# Minibinder variants against a YdhG-like domain-containing protein

A tryptophan sits on one of the strands that form this site on a YdhG-like domain-containing protein from Bacillota. Loops carrying methionine, arginine, phenylalanine and lysine side chains add to the surface.

Target sequence: MNGVDEYIKSFPEEVQERLTVIRNIIRELAPQATERICMRMPTYDLNGKWLVHFAAFKKHIGFYPQPEGIEAFKEKLSGYKTSKGAVQFPLDKPLPVDLIREIVKFRVEQQTK

Starting 84-residue minibinder: QSLEYQYLMGYNPEDYVFEGYIKDVVDYIEEVIRKFPPRVARRIRRRLRRIRRVVERDPERAARLLRRVIKSPEFRENFRRVMQ

In silico complex, binder last:
């Protein structure tokens, strides 16, 4: 059992489901990315560079696709709380699975040039 | 150099100004500095406590303070040694 498995299992079942969805999207779109825990968060590196990471908090999921990912999807992310490199997905709403997939795909393409 | 080293050395906390994210990074640094010389760890821990007191009210200031810790020569030199 790797550190990301243990991380996900440490949360309530509803949170585990959301974290697993995000994990599966990343593993599908970036199968060669290195998966590990870094700074207490599931973290993915592709081609020696940081791809994305995510974390669960009390009332939301934090998704961290780097500043480039936030800027490229600024309009589609306008309904969420964002900072320069991060977005929050509230736990009281469904995950925007298709949007997360778009963002990860964009980041993968960006890093594979 | 390890990926954790590269990540933290390239990390700009002002790009990720959320209370929870900052707290997780502070928790990580607390764990890492246990391997630093005691006087150094104590000095850095005081700065981390200040960040924790501020982060809820003023997360932008907390991010600036955290950046100063991460970029300090004292932290960088010891972190490099620990991550070898």
């Amino acid at each position: 059992m790797n550190g990301v498995d243990e991380y996900i299992k440490s949360f309530p079942e509803e949170v585990q489901e959301r974290l697993t969805v995000i994990r599966n999207i990343i593993r599908e779109l970036a199968p060669q990315a290195t998966e590990r825990i870094c700074m207490r968060m599931p973290t993915y590196d592709l081609n020696g560079k940081w791809l994305v990471h995510f974390a669960a908090f009390k009332k939301h999921i934090g998704f961290y696709p780097q500043p480039e990912g936030i800027e490229a999807f600024k309009e589609k992310l306008s309904g969420y709380k964002t900072s320069k490199g991060a977005v929050q997905f509230p736990l009281d709403k469904p995950l925007p699975v298709d949007l997360i997939r778009e963002i990860v795909k964009f980041r993968v393409e960006q890093q594979t040039k | 150099q390890s990926l954790e080293y590269q990540y933290l050395m390239g990390y700009n906390p002002e790009d990720y100004v959320f209370e929870g994210y900052i707290k997780d990074v502070v928790d990580y640094i607390e764990e890492v500095i246990r391997k630093f010389p005691p006087r150094v760890a104590r000095r850095i821990r005081r700065r981390l406590r200040r960040i924790r007191r501020v982060v809820e009210r003023d997360p932008e200031r907390a991010a600036r303070l955290l950046r100063r810790v991460i970029k300090s020569p004292e932290f960088r030199e010891n972190f490099r040694r620990v991550m070898q």

Nothing here was measured: the structures were predicted, and every binding outcome was inferred from them.

In the starting model, the binder's first helix lay against target R36, C38, D45 and W50. The following loop ran along target T82 to Q88, and the second helix covered target M39, R40, M41, H53 and Y64. Each trial was ranked against the working design, the best variant up to that point, and swaps were carried forward only where stated.

1. Q6G/L8A/D24E was predicted to weaken binding. Binder Q6 and L8, in the first helix, had grazed target G48 and M39 respectively, while D24, in the second, had skimmed target M39, R40, M41 and F57. The variant could not be placed reliably, and no single swap could be blamed.

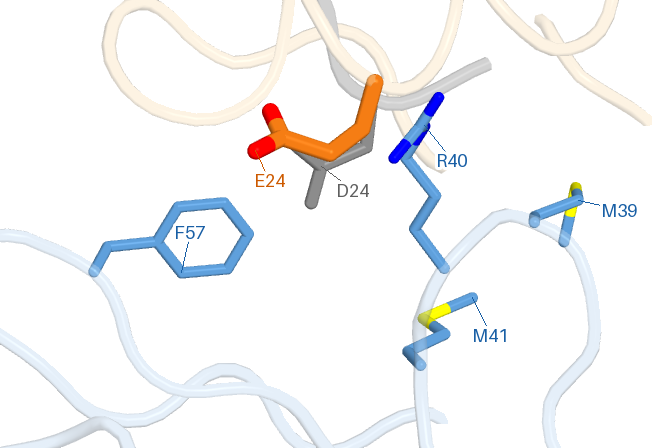
D24E is shown with the old side chain in gray, the new one in orange, and target M39, R40, M41 and F57 in blue. The close-ups each come from a single predicted structure, whose polar contacts are dashed; the text follows the consensus of the predictions, so the two can differ.

2. G20W was expected to give a weaker binder. This second-helix glycine had only brushed target F57. An indole may have been too bulky there, though the model was too uncertain to show it.

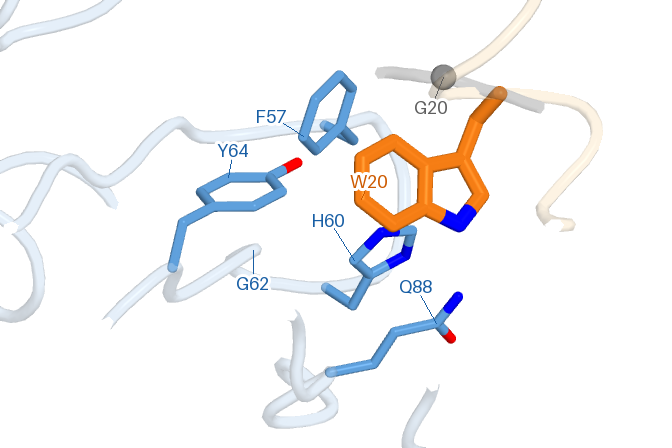
G20W is shown near target F57, H60, Y64 and Q88.

3. With E31T, predicted binding weakened. The second-helix glutamate had been just within reach of target R40, so a favorable charge pairing may have been lost. The threonine's contacts could not be established.

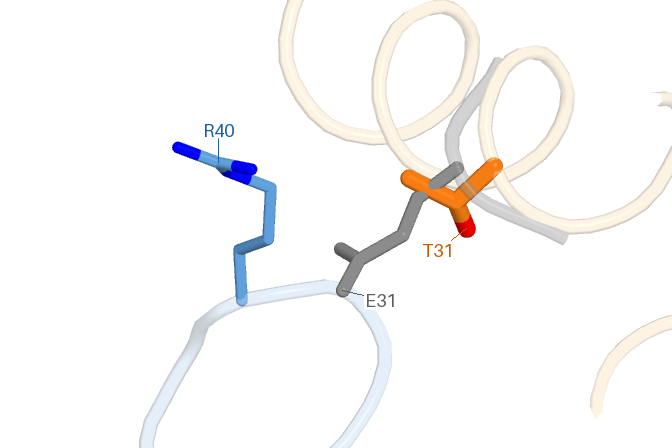
E31T is shown beside target R40.

4. Y21R left predicted binding about the same. The second-helix tyrosine had rested against target M41, H53 and Y64 and hydrogen-bonded to H53. The arginine variant had no dependable placement, so its tolerance went unexplained, and Y21 stayed.

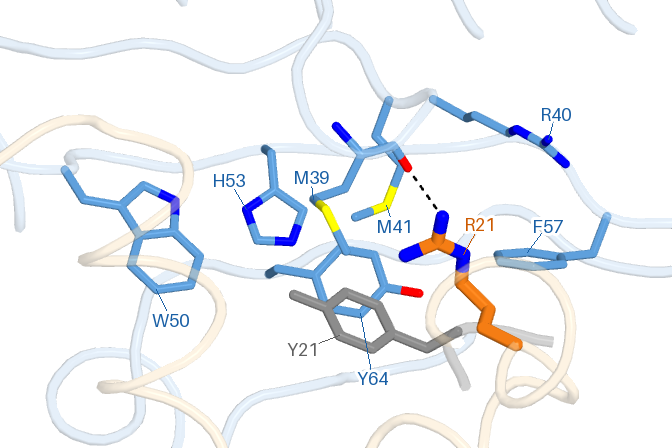
Y21R is shown among target M41, W50, H53 and Y64.

5. D24V was predicted to strengthen binding greatly. Where the aspartate had made only glancing contacts, valine settled against target M41 and F57, and binder F18 also gained contact with target K81. A small nonpolar side chain probably suited this greasy patch better than a carboxylate, which is costly to strip of water. D24V entered the working design.

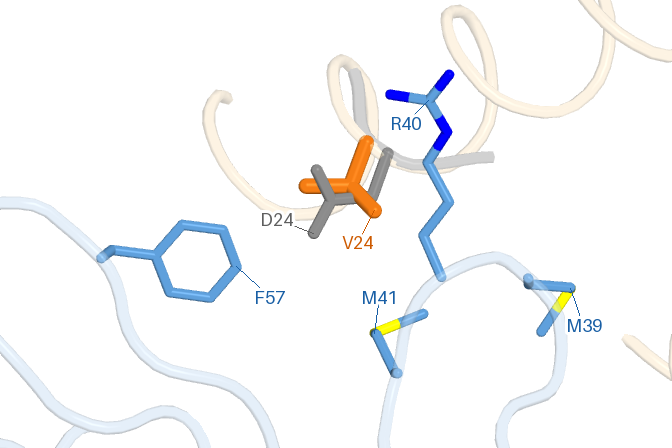
D24V is shown with target M39, R40, M41 and F57.

6. The Y21F variant was expected to be a much weaker binder. The ring still met target M41 and Y64 but lost both its contact and its hydrogen bond with H53, and binder V24 came away from target M41. The tyrosine hydroxyl may have helped seat the second helix, although the neutral arginine result in the earlier background argued against a strict need for tyrosine.

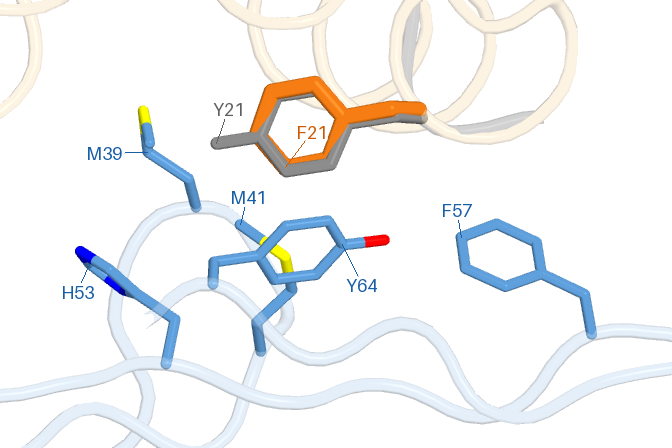
Y21F is shown near target M41, H53 and Y64.

7. F18V was predicted to weaken binding. The loop phenylalanine had spread across target K81, T82, S83, A86 and Q88, whereas valine only grazed the last three. It was probably too short to cover that surface and offered no polar group in exchange.

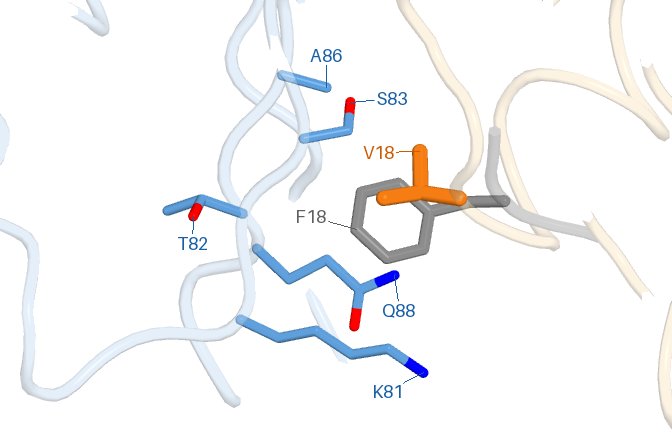
F18V is shown with target K81, T82, S83, A86 and Q88.

8. D15F was expected to give a stronger binder. This loop position kept its backbone hydrogen bonds with target S83, K84 and G85, and the new ring lay against P67 as well as K84. Aromatic rings sit well on proline, a plausible source of the gain. Elsewhere, binder Y11 reached target W50, and binder D27 left target R40. The swap was carried forward.

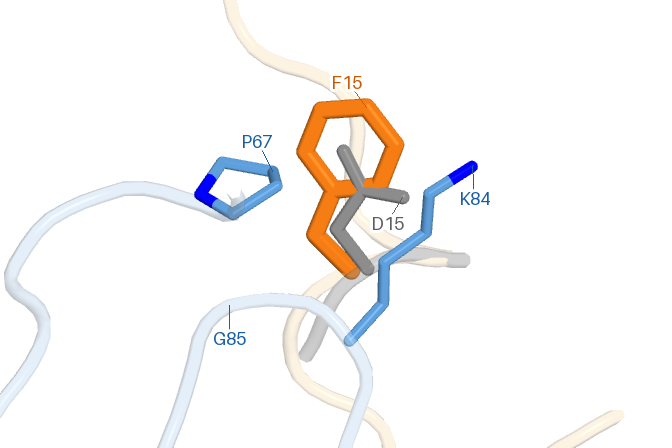
D15F is shown beside target P67, K84 and G85.

9. V17S weakened predicted binding sharply. The loop valine had made only slight contact with target S83, and the variant's position on the target was uncertain. The contacts did not explain so large an effect.

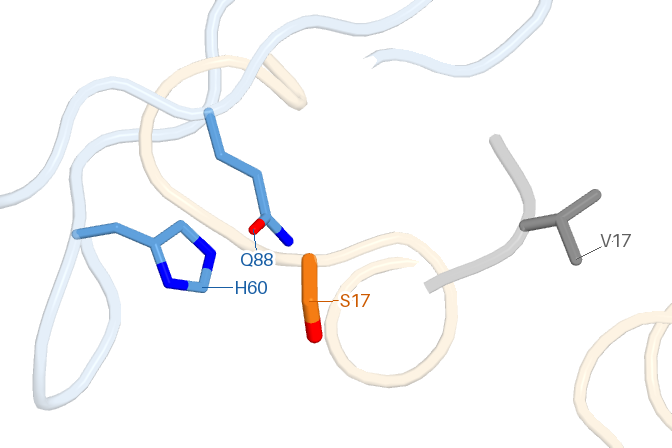
V17S, laid onto the earlier design's pose, is shown near target H60 and Q88.

10. Y16W/V24F/Y28L was expected to bind far more weakly. Binder Y16, in the loop, had contacted target H53, Y64 and G85. In the second helix, V24 had met target M41 and F57, and Y28 had covered target M39 and R40. The two enlarged side chains may have crowded the interface, but no trustworthy complex emerged and the swaps were not separated.

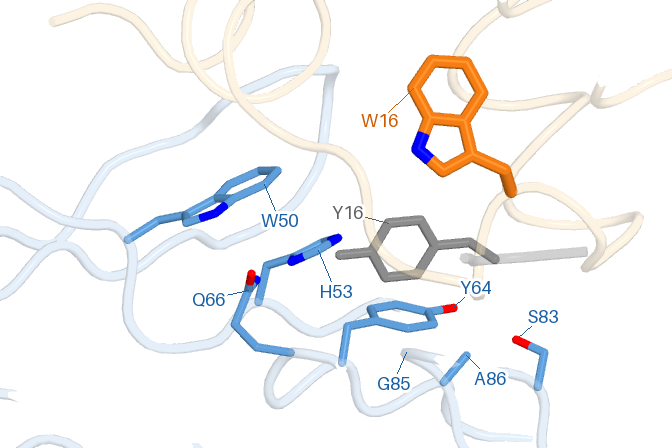
Y16W, laid onto the earlier design's pose, is shown with target H53, Y64, Q66 and G85.

11. F18T was predicted to weaken binding greatly. Threonine lost target K81 and T82 and only skimmed Y64, S83, A86 and Q88. Farther off, binder Y7 traded target T43 and D45 for M39 and a hydrogen bond to H53, binder E4 gained target C38, and binder Y11 lost target M39. Like valine, threonine apparently made too little contact to replace the ring.

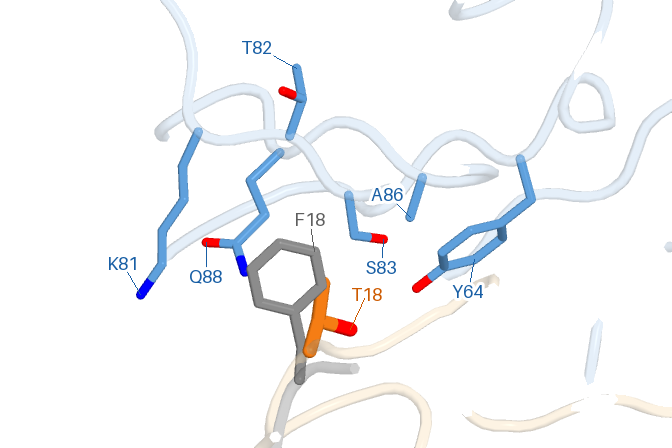
F18T is shown among target Y64, K81, S83, A86 and Q88.

12. For Y7E/Y16Q/V24T, much weaker binding was predicted. In the first helix, binder E7 kept target C38 and W50 and formed a salt bridge with R36, but lost T43 and sat near the like-charged D45. Binder Q16 exchanged target H53 and G85 for A86, and binder T24 lost target F57, although binder D27 regained target R40. Repulsion and reduced nonpolar contact could both have contributed.

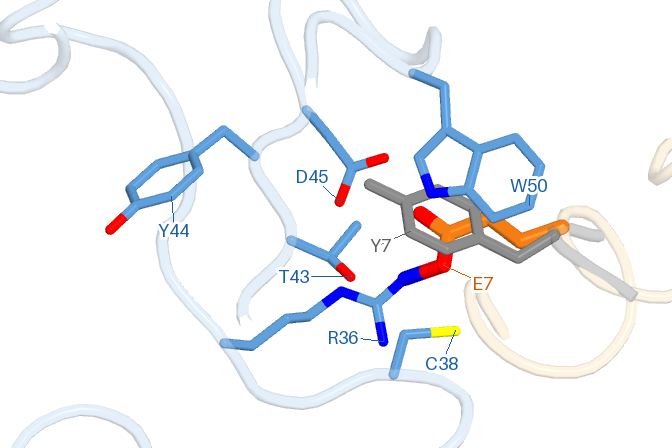
Y7E is shown with target R36, C38, D45 and W50.

13. L3T/G20Y/Y21M was expected to be a far weaker binder. First-helix L3 had leaned on target R36, binder G20 had lain near target F57, and binder Y21 had hydrogen-bonded to target H53. Added bulk at 20 and a missing hydroxyl at 21 echoed trials 2 and 6, but without a reliable placement the cause remained open.

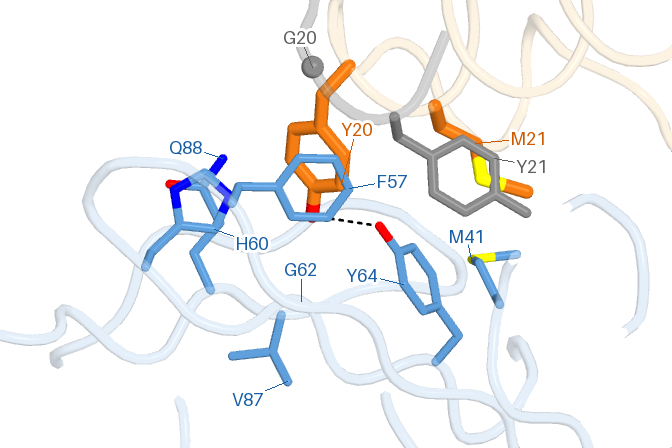
Y21M and G20Y are shown near target M41, F57, H60 and Y64.

14. F18D made little difference to predicted binding. Aspartate gave up the ring's contacts with target K81, T82, S83 and A86, kept Q88, and hydrogen-bonded to H60 and Y64. Binder Y16 and the V17 backbone gained hydrogen bonds to target Q66 and S83 respectively, while binder Y11 and Y28 lost contacts. The new polar bonds seemingly offset the losses, and the working design kept F18.

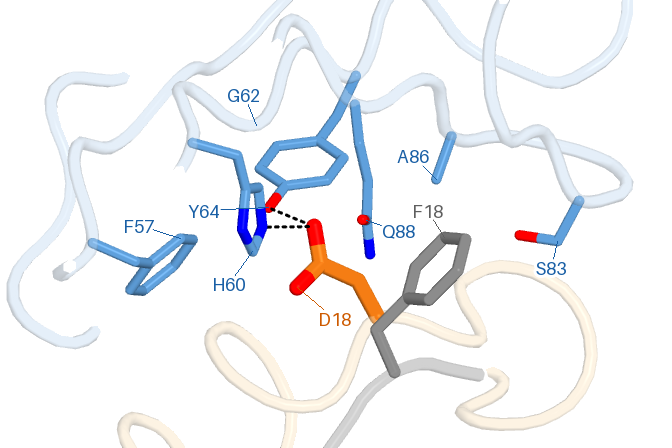
F18D is shown with target H60, Y64, S83 and Q88.

15. Y7H/F15W/Y16N was predicted to strengthen binding. Binder H7 lost target T43 but stayed on C38, D45 and W50 and added a hydrogen bond to D45. Binder W15 preserved the backbone bonds and the contacts with target P67 and K84, while binder N16 met target A86 in place of H53, Y64 and G85. The new bond or the broader ring may have helped, but no swap was isolated. All three joined the working design.

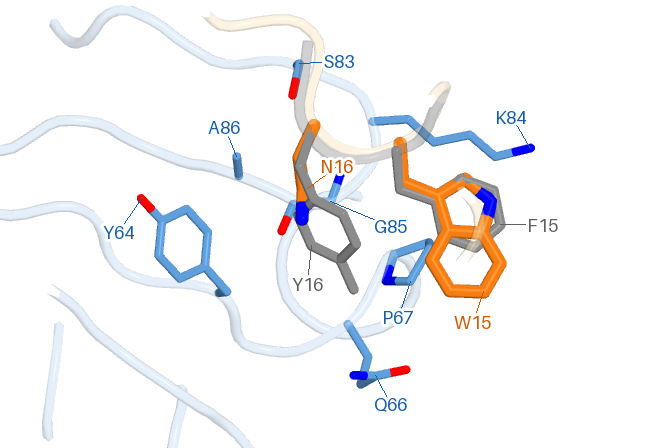
F15W and Y16N are shown with target Y64, P67, K84, G85 and A86.

16. With N16D, a much weaker binder was expected. Aspartate kept target A86 and added Y64, but binder Y21 no longer nestled against target H53. Since the two side chains are nearly the same size, the likely cost was placing a negative charge within the interface.

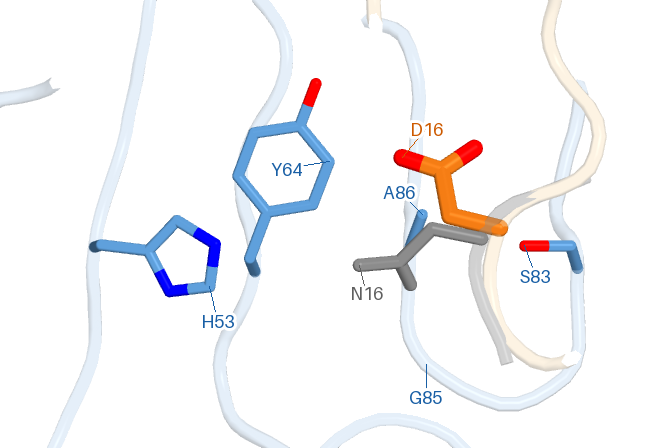
N16D is shown near target H53, Y64 and A86.

17. Y11N was predicted to weaken binding substantially. The loop tyrosine had spanned target M39 and W50, whereas asparagine reached only M39, and binder Y21 again lost its close fit against target H53. A large ring probably served to bridge the two nonpolar side chains.

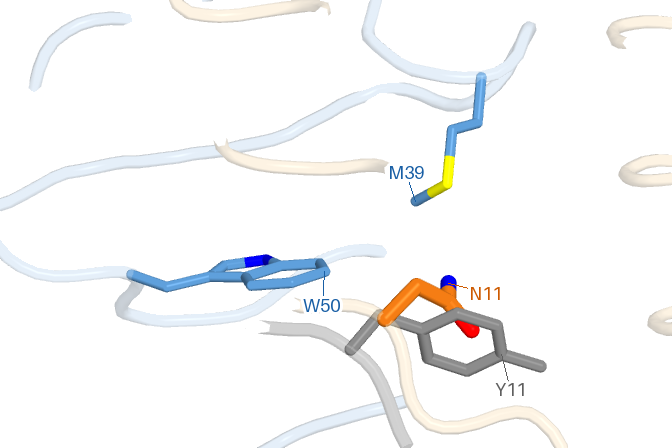
Y11N is shown beside target M39 and W50.

18. E4Y/H7N/V17F was expected to give a weaker binder. First-helix E4 had brushed target I37 and C38, and tyrosine lay more fully on R36 and C38. Binder N7 kept the hydrogen bond to target D45 and added one to R36, while binder F17 made closer contact with target S83. These added contacts did not account for the decline.

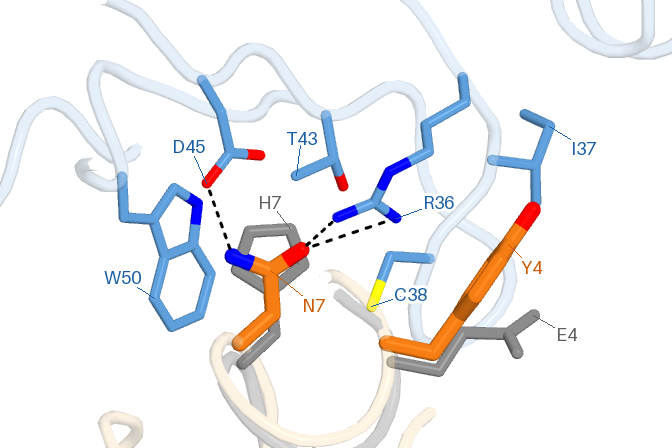
H7N and E4Y are shown with target R36, C38, D45 and W50.

The best design overall was that of trial 15, which carried Y7H/D15W/Y16N/D24V relative to the start. Its interface was modelled with confidence, and it was expected to be a far stronger binder than the starting design.

Final sequence: QSLEYQHLMGYNPEWNVFEGYIKVVVDYIEEVIRKFPPRVARRIRRRLRRIRRVVERDPERAARLLRRVIKSPEFRENFRRVMQ

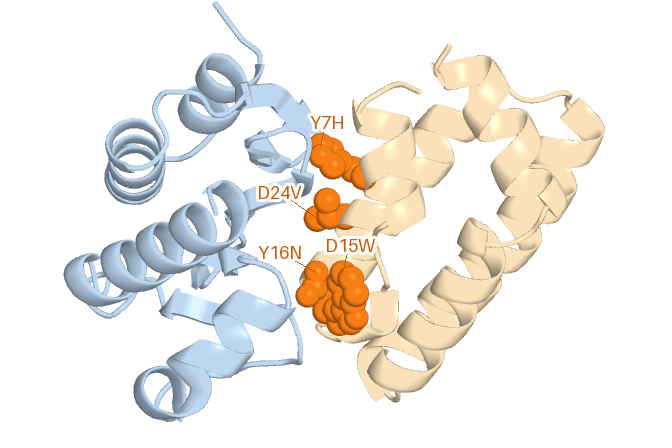
The whole final complex is shown with the target in pale blue, the binder in pale orange and the side chains that differ from the start as orange spheres.

In the binder's second helix, the predictions favored a compact nonpolar residue at 24 against target M41 and F57, and a tyrosine at 21 bonded to target H53. They also favored glutamate at 31, which formed a salt bridge with target R40 in the final model. In the first helix, the best design had histidine at 7 bonded to target D45, though that swap was never tested alone.

In the binder's loop, they favored aromatic rings at 11, across target M39 and W50, and at 15, on target P67 with the backbone bonded to S83 through G85. Binder position 18 was best served by phenylalanine or by an aspartate reaching target H60 and Y64, position 17 by valine, and position 16 by a neutral residue such as asparagine.

The predictions argued against negative charge at binder positions 16 and 24, and possibly 7. They also disfavored bulk at 20, phenylalanine at 21, short branched side chains at 18, serine at 17 and loss of the ring at 11.